The target is an HTH iclR-type domain-containing protein from Archaea, possibly represented here by a single domain.

Target sequence: MEPSQILENLFDNKILKIIKHFLKNEDKEYYLREVSRHTRVSPASTYRILNKLYAMDLLLMREIKTMKLYKLNINKNVEFIKSIMEIDVLQYFIENILRIPNIEEILLLGQKGKSKSNVLLLGTNIDVASLKLIIAEIKQKYDYTINQMSLSKEQYEQMSSMGLYPGSKKVLYKRV

Starting minibinder sequence: GDEEDEKAVKKAIKFFKELSGGDVSDEELEDVAEILRFVVKKYNFKDSEEMLEQLEQIAKLLAPLMDI

Co-folded model of the target and the binder:
């Protein structure tokens, strides 16, 4: 079972709905009634959950007059939740593209965005048309964008030595 | 390696079970264990102590989100 699916089964359903709402719009602030309306969680449950998430330091809160505004608190714990969910989509991507011949290695370039990742595929004569179809299916199913680039290992090593792929790189898959 | 990894996961599960007051099902414990195993496989740690600390922090994060 994939980690994101485990998280979805493990978390309280209403808590999960509210967390997902904030993750979709990381920079936005919301009043309680907006969160309740957007997630279809009752106002009473929304009140309890917002207070819980604030006490856990997952949300920021500020008051304007008598109204409270809540916003996602970008910190290590929120980044962990995001990384589990994002890595799961990348894992599904890897599993769906393994049928495509000649893929030797898949790298994650840099940091993951809110709902996108940049991936580099290393191999010779990779069928990019099939890859793009799978990426489109993933966008449709998970609202997640994968920007892909394909190079041979030799091309990557040459370009990397010239400074063309700076930043962190994480191996997502390597053919044994 | 794999034995050290599983030892850390088991310690973190014991910690999680104590944190929850024992009000968690075996199925829920196994789900948490699978999350922790995923973390151990995907991340690099300086040593066993750092690994256990991070797994315990994740366990602390998960418990309230399970509403327990």
């Amino acid at each position: 079972m994939e980690p994101s699916q485990i998280l979805e089964n493990l978390f309280d359903n209403k808590i999960l709905k509210i967390i997902k709402h904030f993750l979709k719009n990381e920079d936005k602030e919301y009043y309680l009634r907006e969160v309740s309306r957007h997630t279809r969680v009752s106002p009473a449950s929304t009140y309890r959950i917002l207070n819980k998430l604030y006490a856990m330091d997952l949300l920021l809160m500020r008051e304007i007059k008598t109204m409270k505004l809540y916003k996602l608190n970008i910190n290590k714990n929120v980044e962990f939740i995001k990384s589990i969910m994002e890595i799961d989509v990348l894992q599904y991507f890897i599993e769906n593209i393994l049928r495509i011949p000649n893929i030797e290695e898949i790298l994650l370039l840099g940091q993951k965005g809110k709902s996108k990742s940049n991936v580099l595929l290393l191999g010779t004569n990779i069928d990019v048309a099939s890859l793009k179809l799978i990426i489109a299916e993933i966008k449709q199913k998970y609202d997640y964008t994968i920007n892909q680039m394909s190079l041979s290992k030799e091309q990557y090593e040459q370009m990397s030595s010239m400074g063309l792929y700076p930043g962190s790189k994480k191996v997502l898959y390597k053919r044994v | 390696g794999d034995e050290e990894d599983e030892k850390a996961v088991k310690k973190a599960i014991k910690f999680f079970k104590e944190l929850s007051g024992g009000d968690v099902s075996d199925e829920e414990l196994e789900d948490v264990a699978e999350i922790l195993r995923f973390v151990v496989k995907k991340y690099n740690f300086k040593d066993s102590e750092e690994m256990l600390e991070q797994l315990e922090q994740i366990a602390k994060l998960l418990a309230p989100l399970m509403d327990i």

All structures and binding outcomes described here are computed predictions, not measurements.

## Trial 1: I58→V

The I58→V variant is predicted to bind about as tightly as the starting design, which remains the incumbent, the best design so far. On binder helix 3, isoleucine and valine both rest against target F80, so the extra carbon of isoleucine appears dispensable.

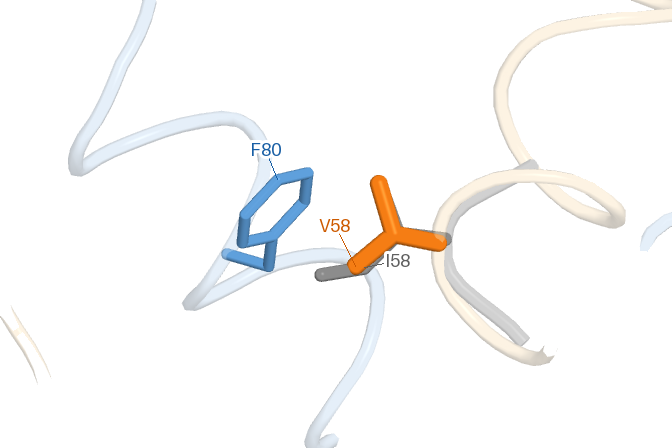
I58→V beside target F80, with the old side chain gray, the new one orange and target residues blue. Only one of the repeated predictions is pictured each time, with dashes for its possible hydrogen bonds; the discussion ignores those that don't recur across predictions.

## Trial 2: K42→P

Predicted binding with K42→P worsens sharply. The lysine, on binder helix 2, only grazes target I87, yet the variant has no reliable bound arrangement. Proline lacks the amide hydrogen that helical hydrogen bonding requires, so a disturbed helix is a likelier cause than the lost contact.

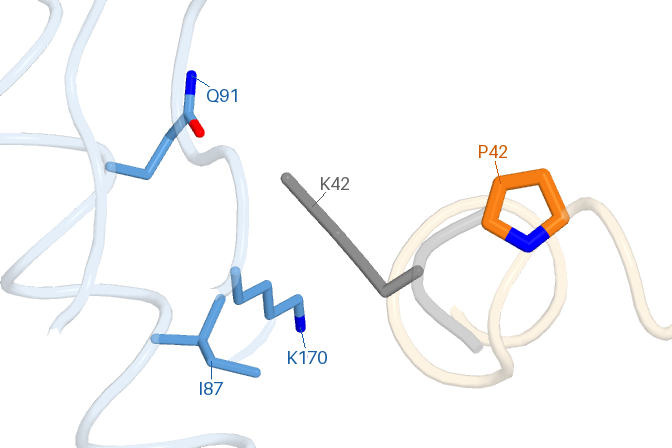
K42→P, overlaid on the earlier design's pose, near target I87, Q91 and K170.

## Trial 3: Q54→N

Following Q54→N, predicted binding is enhanced, and the variant becomes the incumbent. On binder helix 3, glutamine scarcely reaches target K76, whereas the shorter asparagine hydrogen-bonds to it and lies against target F80. Nearby, binder Y43 gains contact with F80 as V39 and L61 lose it, and binder I35 and V39 now meet target I84. A better-placed amide and this repacking may both contribute.

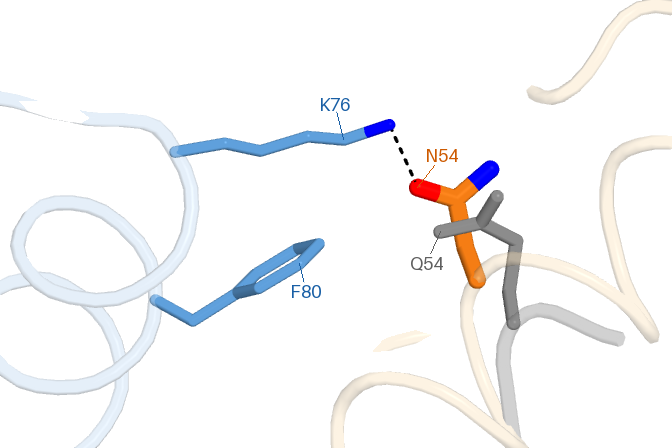
Q54→N with target K76 and F80.

## Trial 4: F38→W

The F38→W variant is predicted to bind less tightly than the incumbent. Like phenylalanine, tryptophan on binder helix 2 covers target P3 and I84, but its bulk seems to unsettle the neighbors. Binder V39 moves from target I84 to F80, Y43 leaves F80, and Q57 loses its hydrogen bond to target N77. Gains elsewhere, including a salt bridge from binder D67 to target R48, apparently do not compensate.

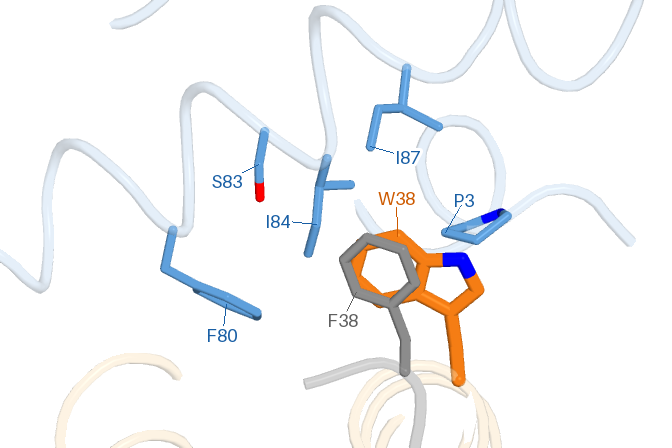
F38→W among target P3, F80, S83, I84 and I87.

## Trial 5: L61→E

With L61→E, computed binding worsens greatly. This leucine on binder helix 3 nestles against target L58, N77 and I81, and with glutamate no dependable complex emerges. Shielding a carboxylate from water in such a largely nonpolar site is probably too costly.

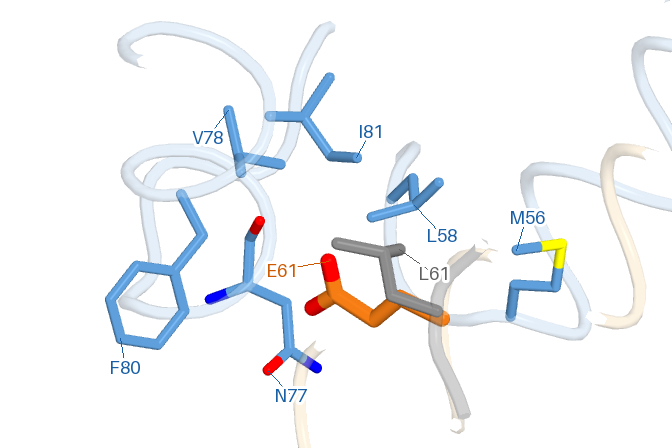
L61→E among target M56, L58, N77, F80 and I81.

## Trial 6: F38→I

Following F38→I, modelled binding is much reduced. Isoleucine keeps the contact with target P3 but no longer reaches I84. Binder K42 gains a hydrogen bond to the backbone of target S83, and binder M66 meets target F11, without rescuing the design. Together with the tryptophan result, this suggests that phenylalanine spans the site without crowding it.

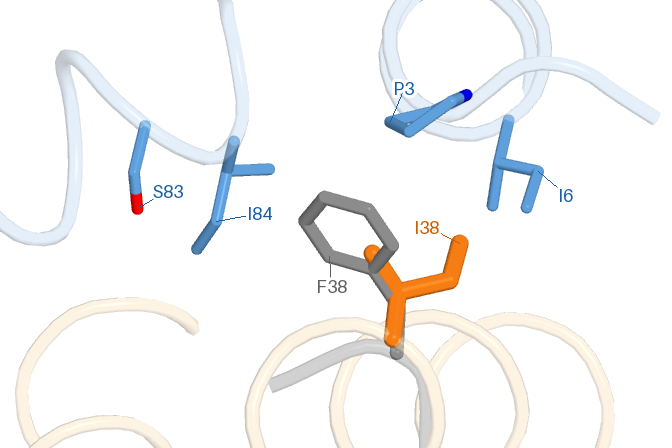
F38→I with target P3, I6, S83 and I84.

## Trial 7: Q57→Y

The Q57→Y variant is expected to bind far less tightly than the incumbent. On binder helix 3, tyrosine preserves glutamine's hydrogen bond to target N77 and adds packing against K76, N77 and F80. However, binder V39, L61 and L65 lose touch with target I84, L58 and I19, respectively. The ring may win its local contacts at the expense of nonpolar packing across the interface.

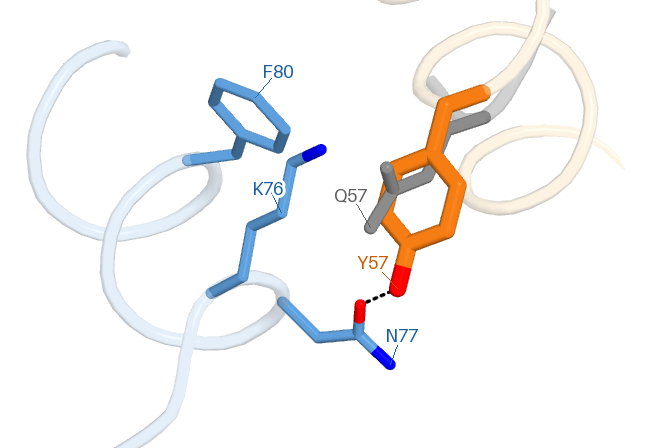
Q57→Y beside target K76, N77 and F80.

## Trial 8: L61→H

Predicted binding with L61→H worsens markedly, and the binder cannot be placed with confidence. Histidine is usually uncharged, but its flat, polar ring is probably a poor substitute for leucine against target L58 and I81. Avoiding glutamate's charge is evidently not enough.

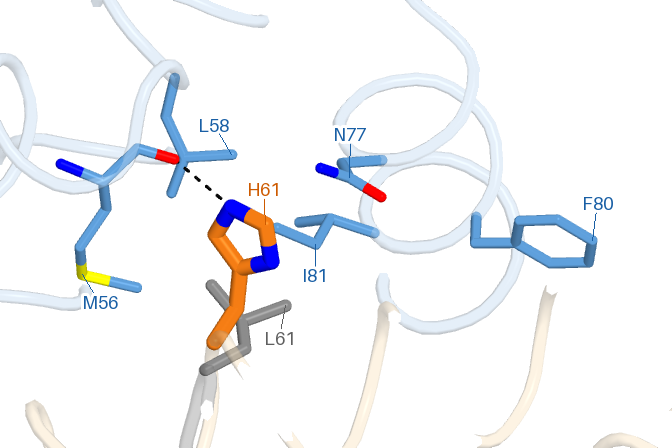
L61→H among target M56, L58, N77, F80 and I81.

## Trial 9: Y43→I

Following Y43→I, computed binding is greatly reduced. The tyrosine, in the loop after binder helix 2, leans on target F80, while the isoleucine variant yields no trustworthy complex. Losing the aromatic ring may be responsible, although a side chain that branches near the backbone could also reshape the loop.

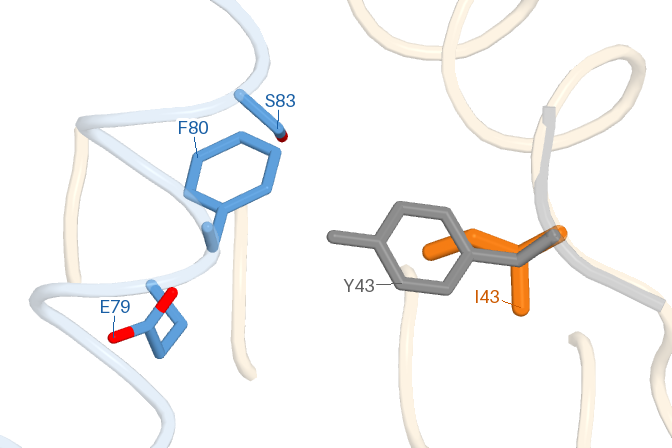
Y43→I near target E79, F80 and S83.

## Trial 10: K42→R

The K42→R variant is predicted to bind much less tightly than the incumbent. In that design, binder K42 hydrogen-bonds to target S83 and forms a salt bridge with E86. Arginine keeps the salt bridge but loses the hydrogen bond, while binder M66 picks up target F11. Side-chain shape seems to matter as well as charge, though these small shifts hardly explain so large a decline.

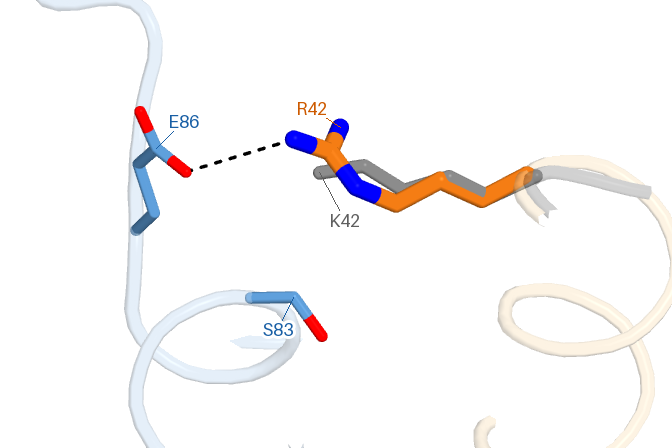
K42→R with target S83 and E86.

## Trial 11: M66→Y

Modelled binding with M66→Y worsens severely, leaving no credible bound arrangement. The methionine, near the end of binder helix 3, lies against target L10. Its flexible chain can mold itself to a nonpolar surface, which a rigid, bulky ring may be unable to do here.

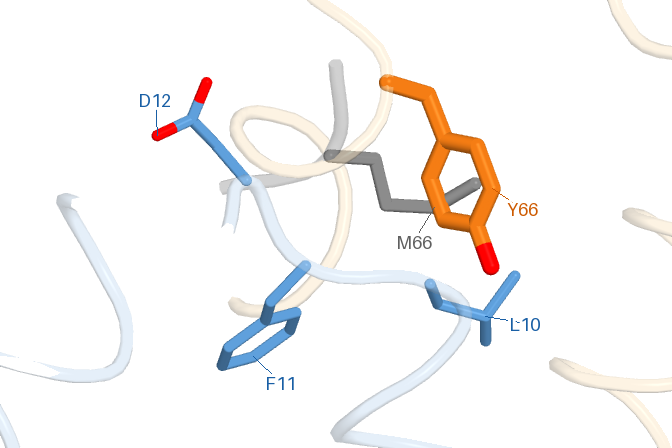
M66→Y, overlaid on the earlier design's pose, near target L10, F11 and D12.

## Trial 12: D31→L

Following D31→L, predicted binding is sharply reduced, and the binder's position becomes uncertain. The aspartate on binder helix 2 touches target I6 and L10, so leucine would seem a natural match. The contacts do not explain the loss, but they show that nonpolar neighbors alone are an insufficient guide to a replacement.

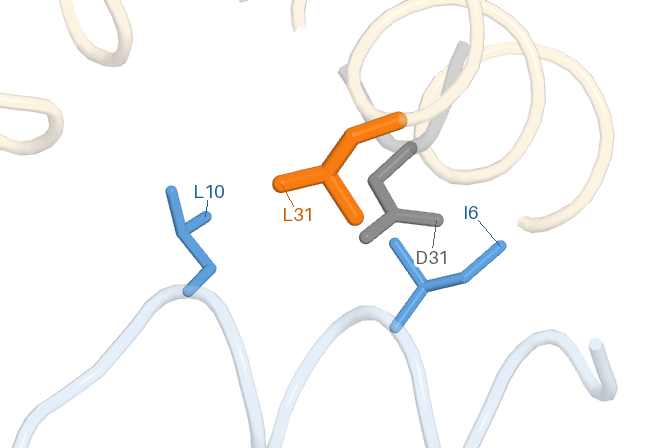
D31→L beside target I6 and L10.

## Trial 13: I58→V

The I58→V variant, now carrying N54, is predicted to bind more tightly than the incumbent, and takes its place. Both side chains again contact target F80, so no new interaction accounts for the gain. The rearrangement around F80 that accompanied Q54→N may suit the smaller valine. A replacement that is neutral in one background can thus help in another.

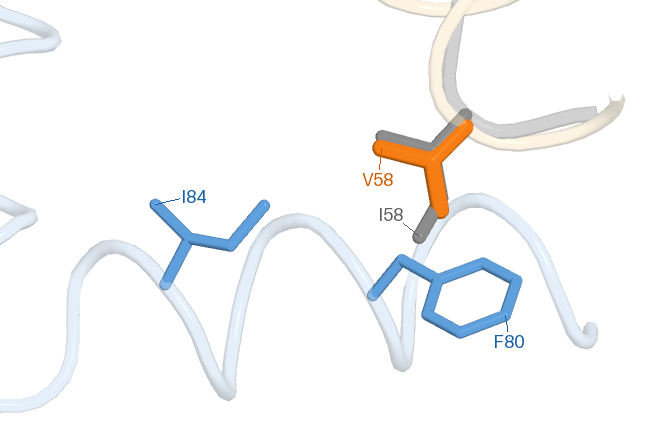
I58→V with target F80 and I84.

## Trial 14: L65→I

With L65→I, computed binding worsens greatly. Leucine on binder helix 3 fits against target F11, I19 and M56, while isoleucine retains F11 and M56 but misses I19. The side chains are isomers, so shape is the likely cause: isoleucine branches closer to the backbone and seems to fill the site less well.

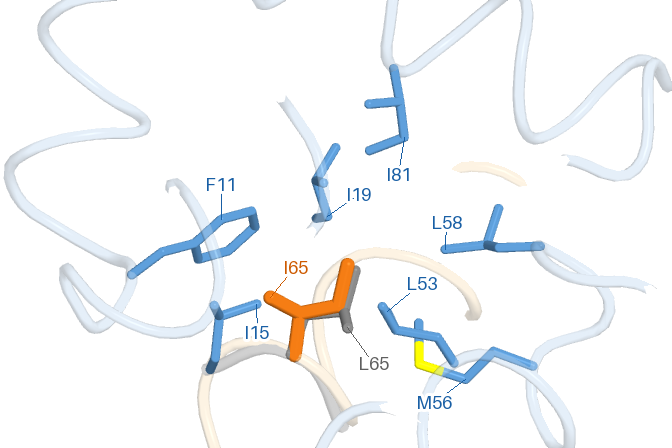
L65→I among target F11, I15, I19, L53, M56, L58 and I81.

## Trial 15: P64→G

Following P64→G, predicted binding is enhanced, and this variant becomes the incumbent. The proline on binder helix 3 rests on target M56 and makes a backbone hydrogen bond to K52, whereas glycine only brushes them. Since contact is lost, the benefit may come from removing bulk or backbone constraint just before binder L65.

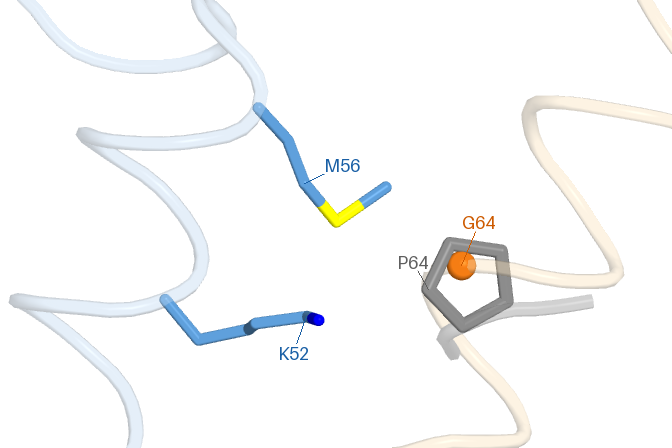
P64→G beside target K52 and M56.

## Trial 16: V58→D

The V58→D variant is expected to bind far less tightly than the incumbent. Aspartate still touches target F80, but presents a charge where valine and isoleucine offer hydrocarbon, which probably explains the penalty. Binder I35, V39 and L61 move onto F80, while V39 leaves target I84 and Y43 leaves F80 and S83.

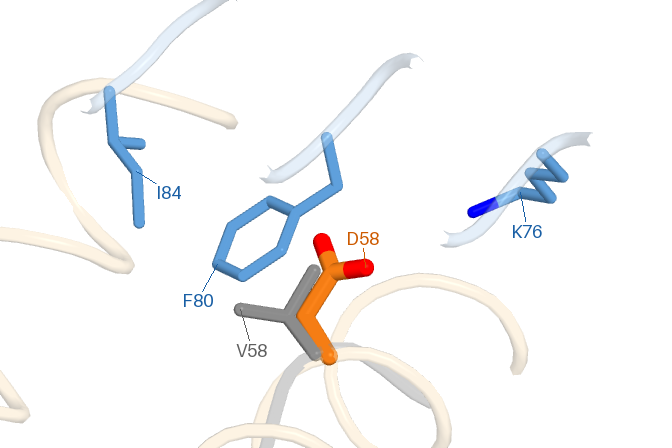
V58→D near target K76, F80 and I84.

## Trial 17: L61→R

Predicted binding with L61→R worsens steeply, and no convincing complex forms. Arginine brings a long, positively charged side chain to leucine's place against target L58, N77 and I81. Acidic, basic and polar aromatic replacements all fare badly, suggesting that the site needs compact, nonpolar packing.

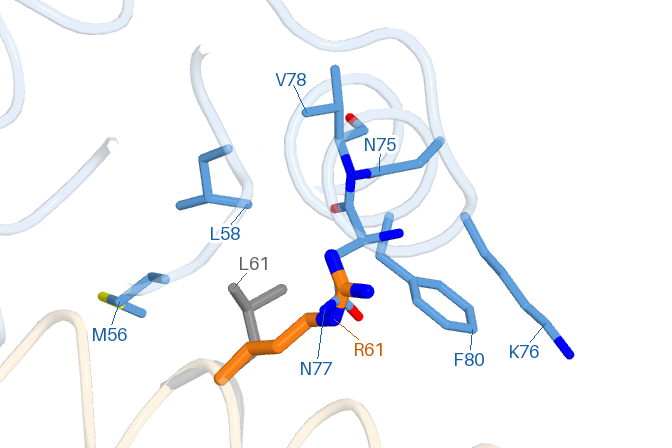
L61→R, overlaid on the earlier design's pose, near target M56, L58, N77 and F80.

## Trial 18: G64→Y

Following G64→Y, modelled binding is much reduced. Unlike glycine, tyrosine presses against target K52 and M56, and it restores the backbone hydrogen bond to K52. Meanwhile, binder I68 loses target I15 and K52, and binder Q57 loses target F80. As both proline and tyrosine trail glycine, leaving room here appears more valuable than making direct contact.

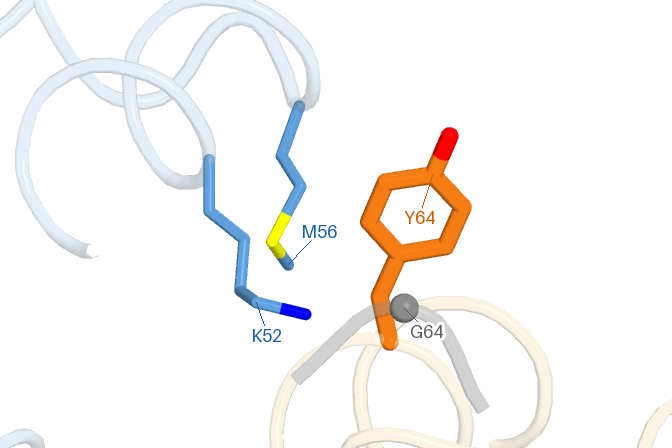
G64→Y beside target K52 and M56.

## What the predictions favor

The best design carries Q54→N/I58→V/P64→G. It has a confidently modelled interface and is predicted to bind far better than the starting design.

Final sequence: GDEEDEKAVKKAIKFFKELSGGDVSDEELEDVAEILRFVVKKYNFKDSEEMLENLEQVAKLLAGLMDI

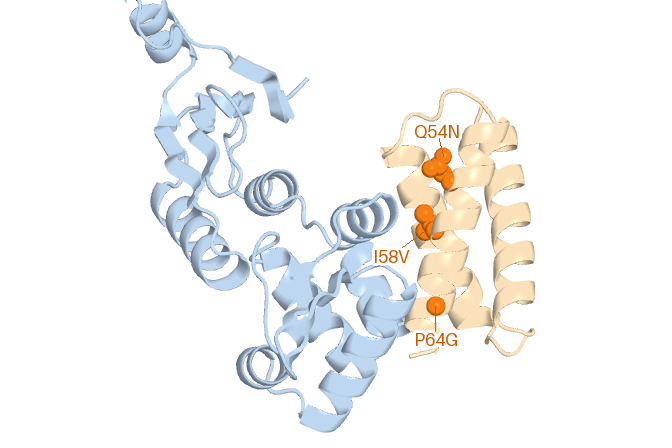
The whole final complex, with the target pale blue, the binder pale orange and side chains that differ from the start as orange spheres.

The predictions favor closely fitted nonpolar side chains against this largely helical surface. On binder helix 3, leucine suits position 61, against target L58 and I81, and position 65, against target F11, I19 and M56. Valine suits binder position 58 beside target F80, and flexible methionine suits position 66 against target L10 and F11. On binder helix 2, phenylalanine at 38 spans target P3 and I84, and the following loop favors tyrosine at 43 against target F80 and S83. Binder V32, I35, V39, L62 and I68 add nonpolar contacts but remain untested.

The favored polar residues are similarly specific: binder N54 hydrogen-bonds to target K76, binder Q57 hydrogen-bonds to target N77, and binder K42 pairs with target E86. Aspartate is preferred to leucine at binder position 31, and glycine does best at 64.

In the binder, the predictions argue against charge at 58, polar or charged groups at 61, proline or arginine at 42, isoleucine at 38, 43 or 65, and bulkier rings at 38, 57, 64 or 66. Every replacement carried forward makes a side chain smaller, and added bulk repeatedly costs contacts elsewhere, so the predictions favor side chains just large enough for their sites.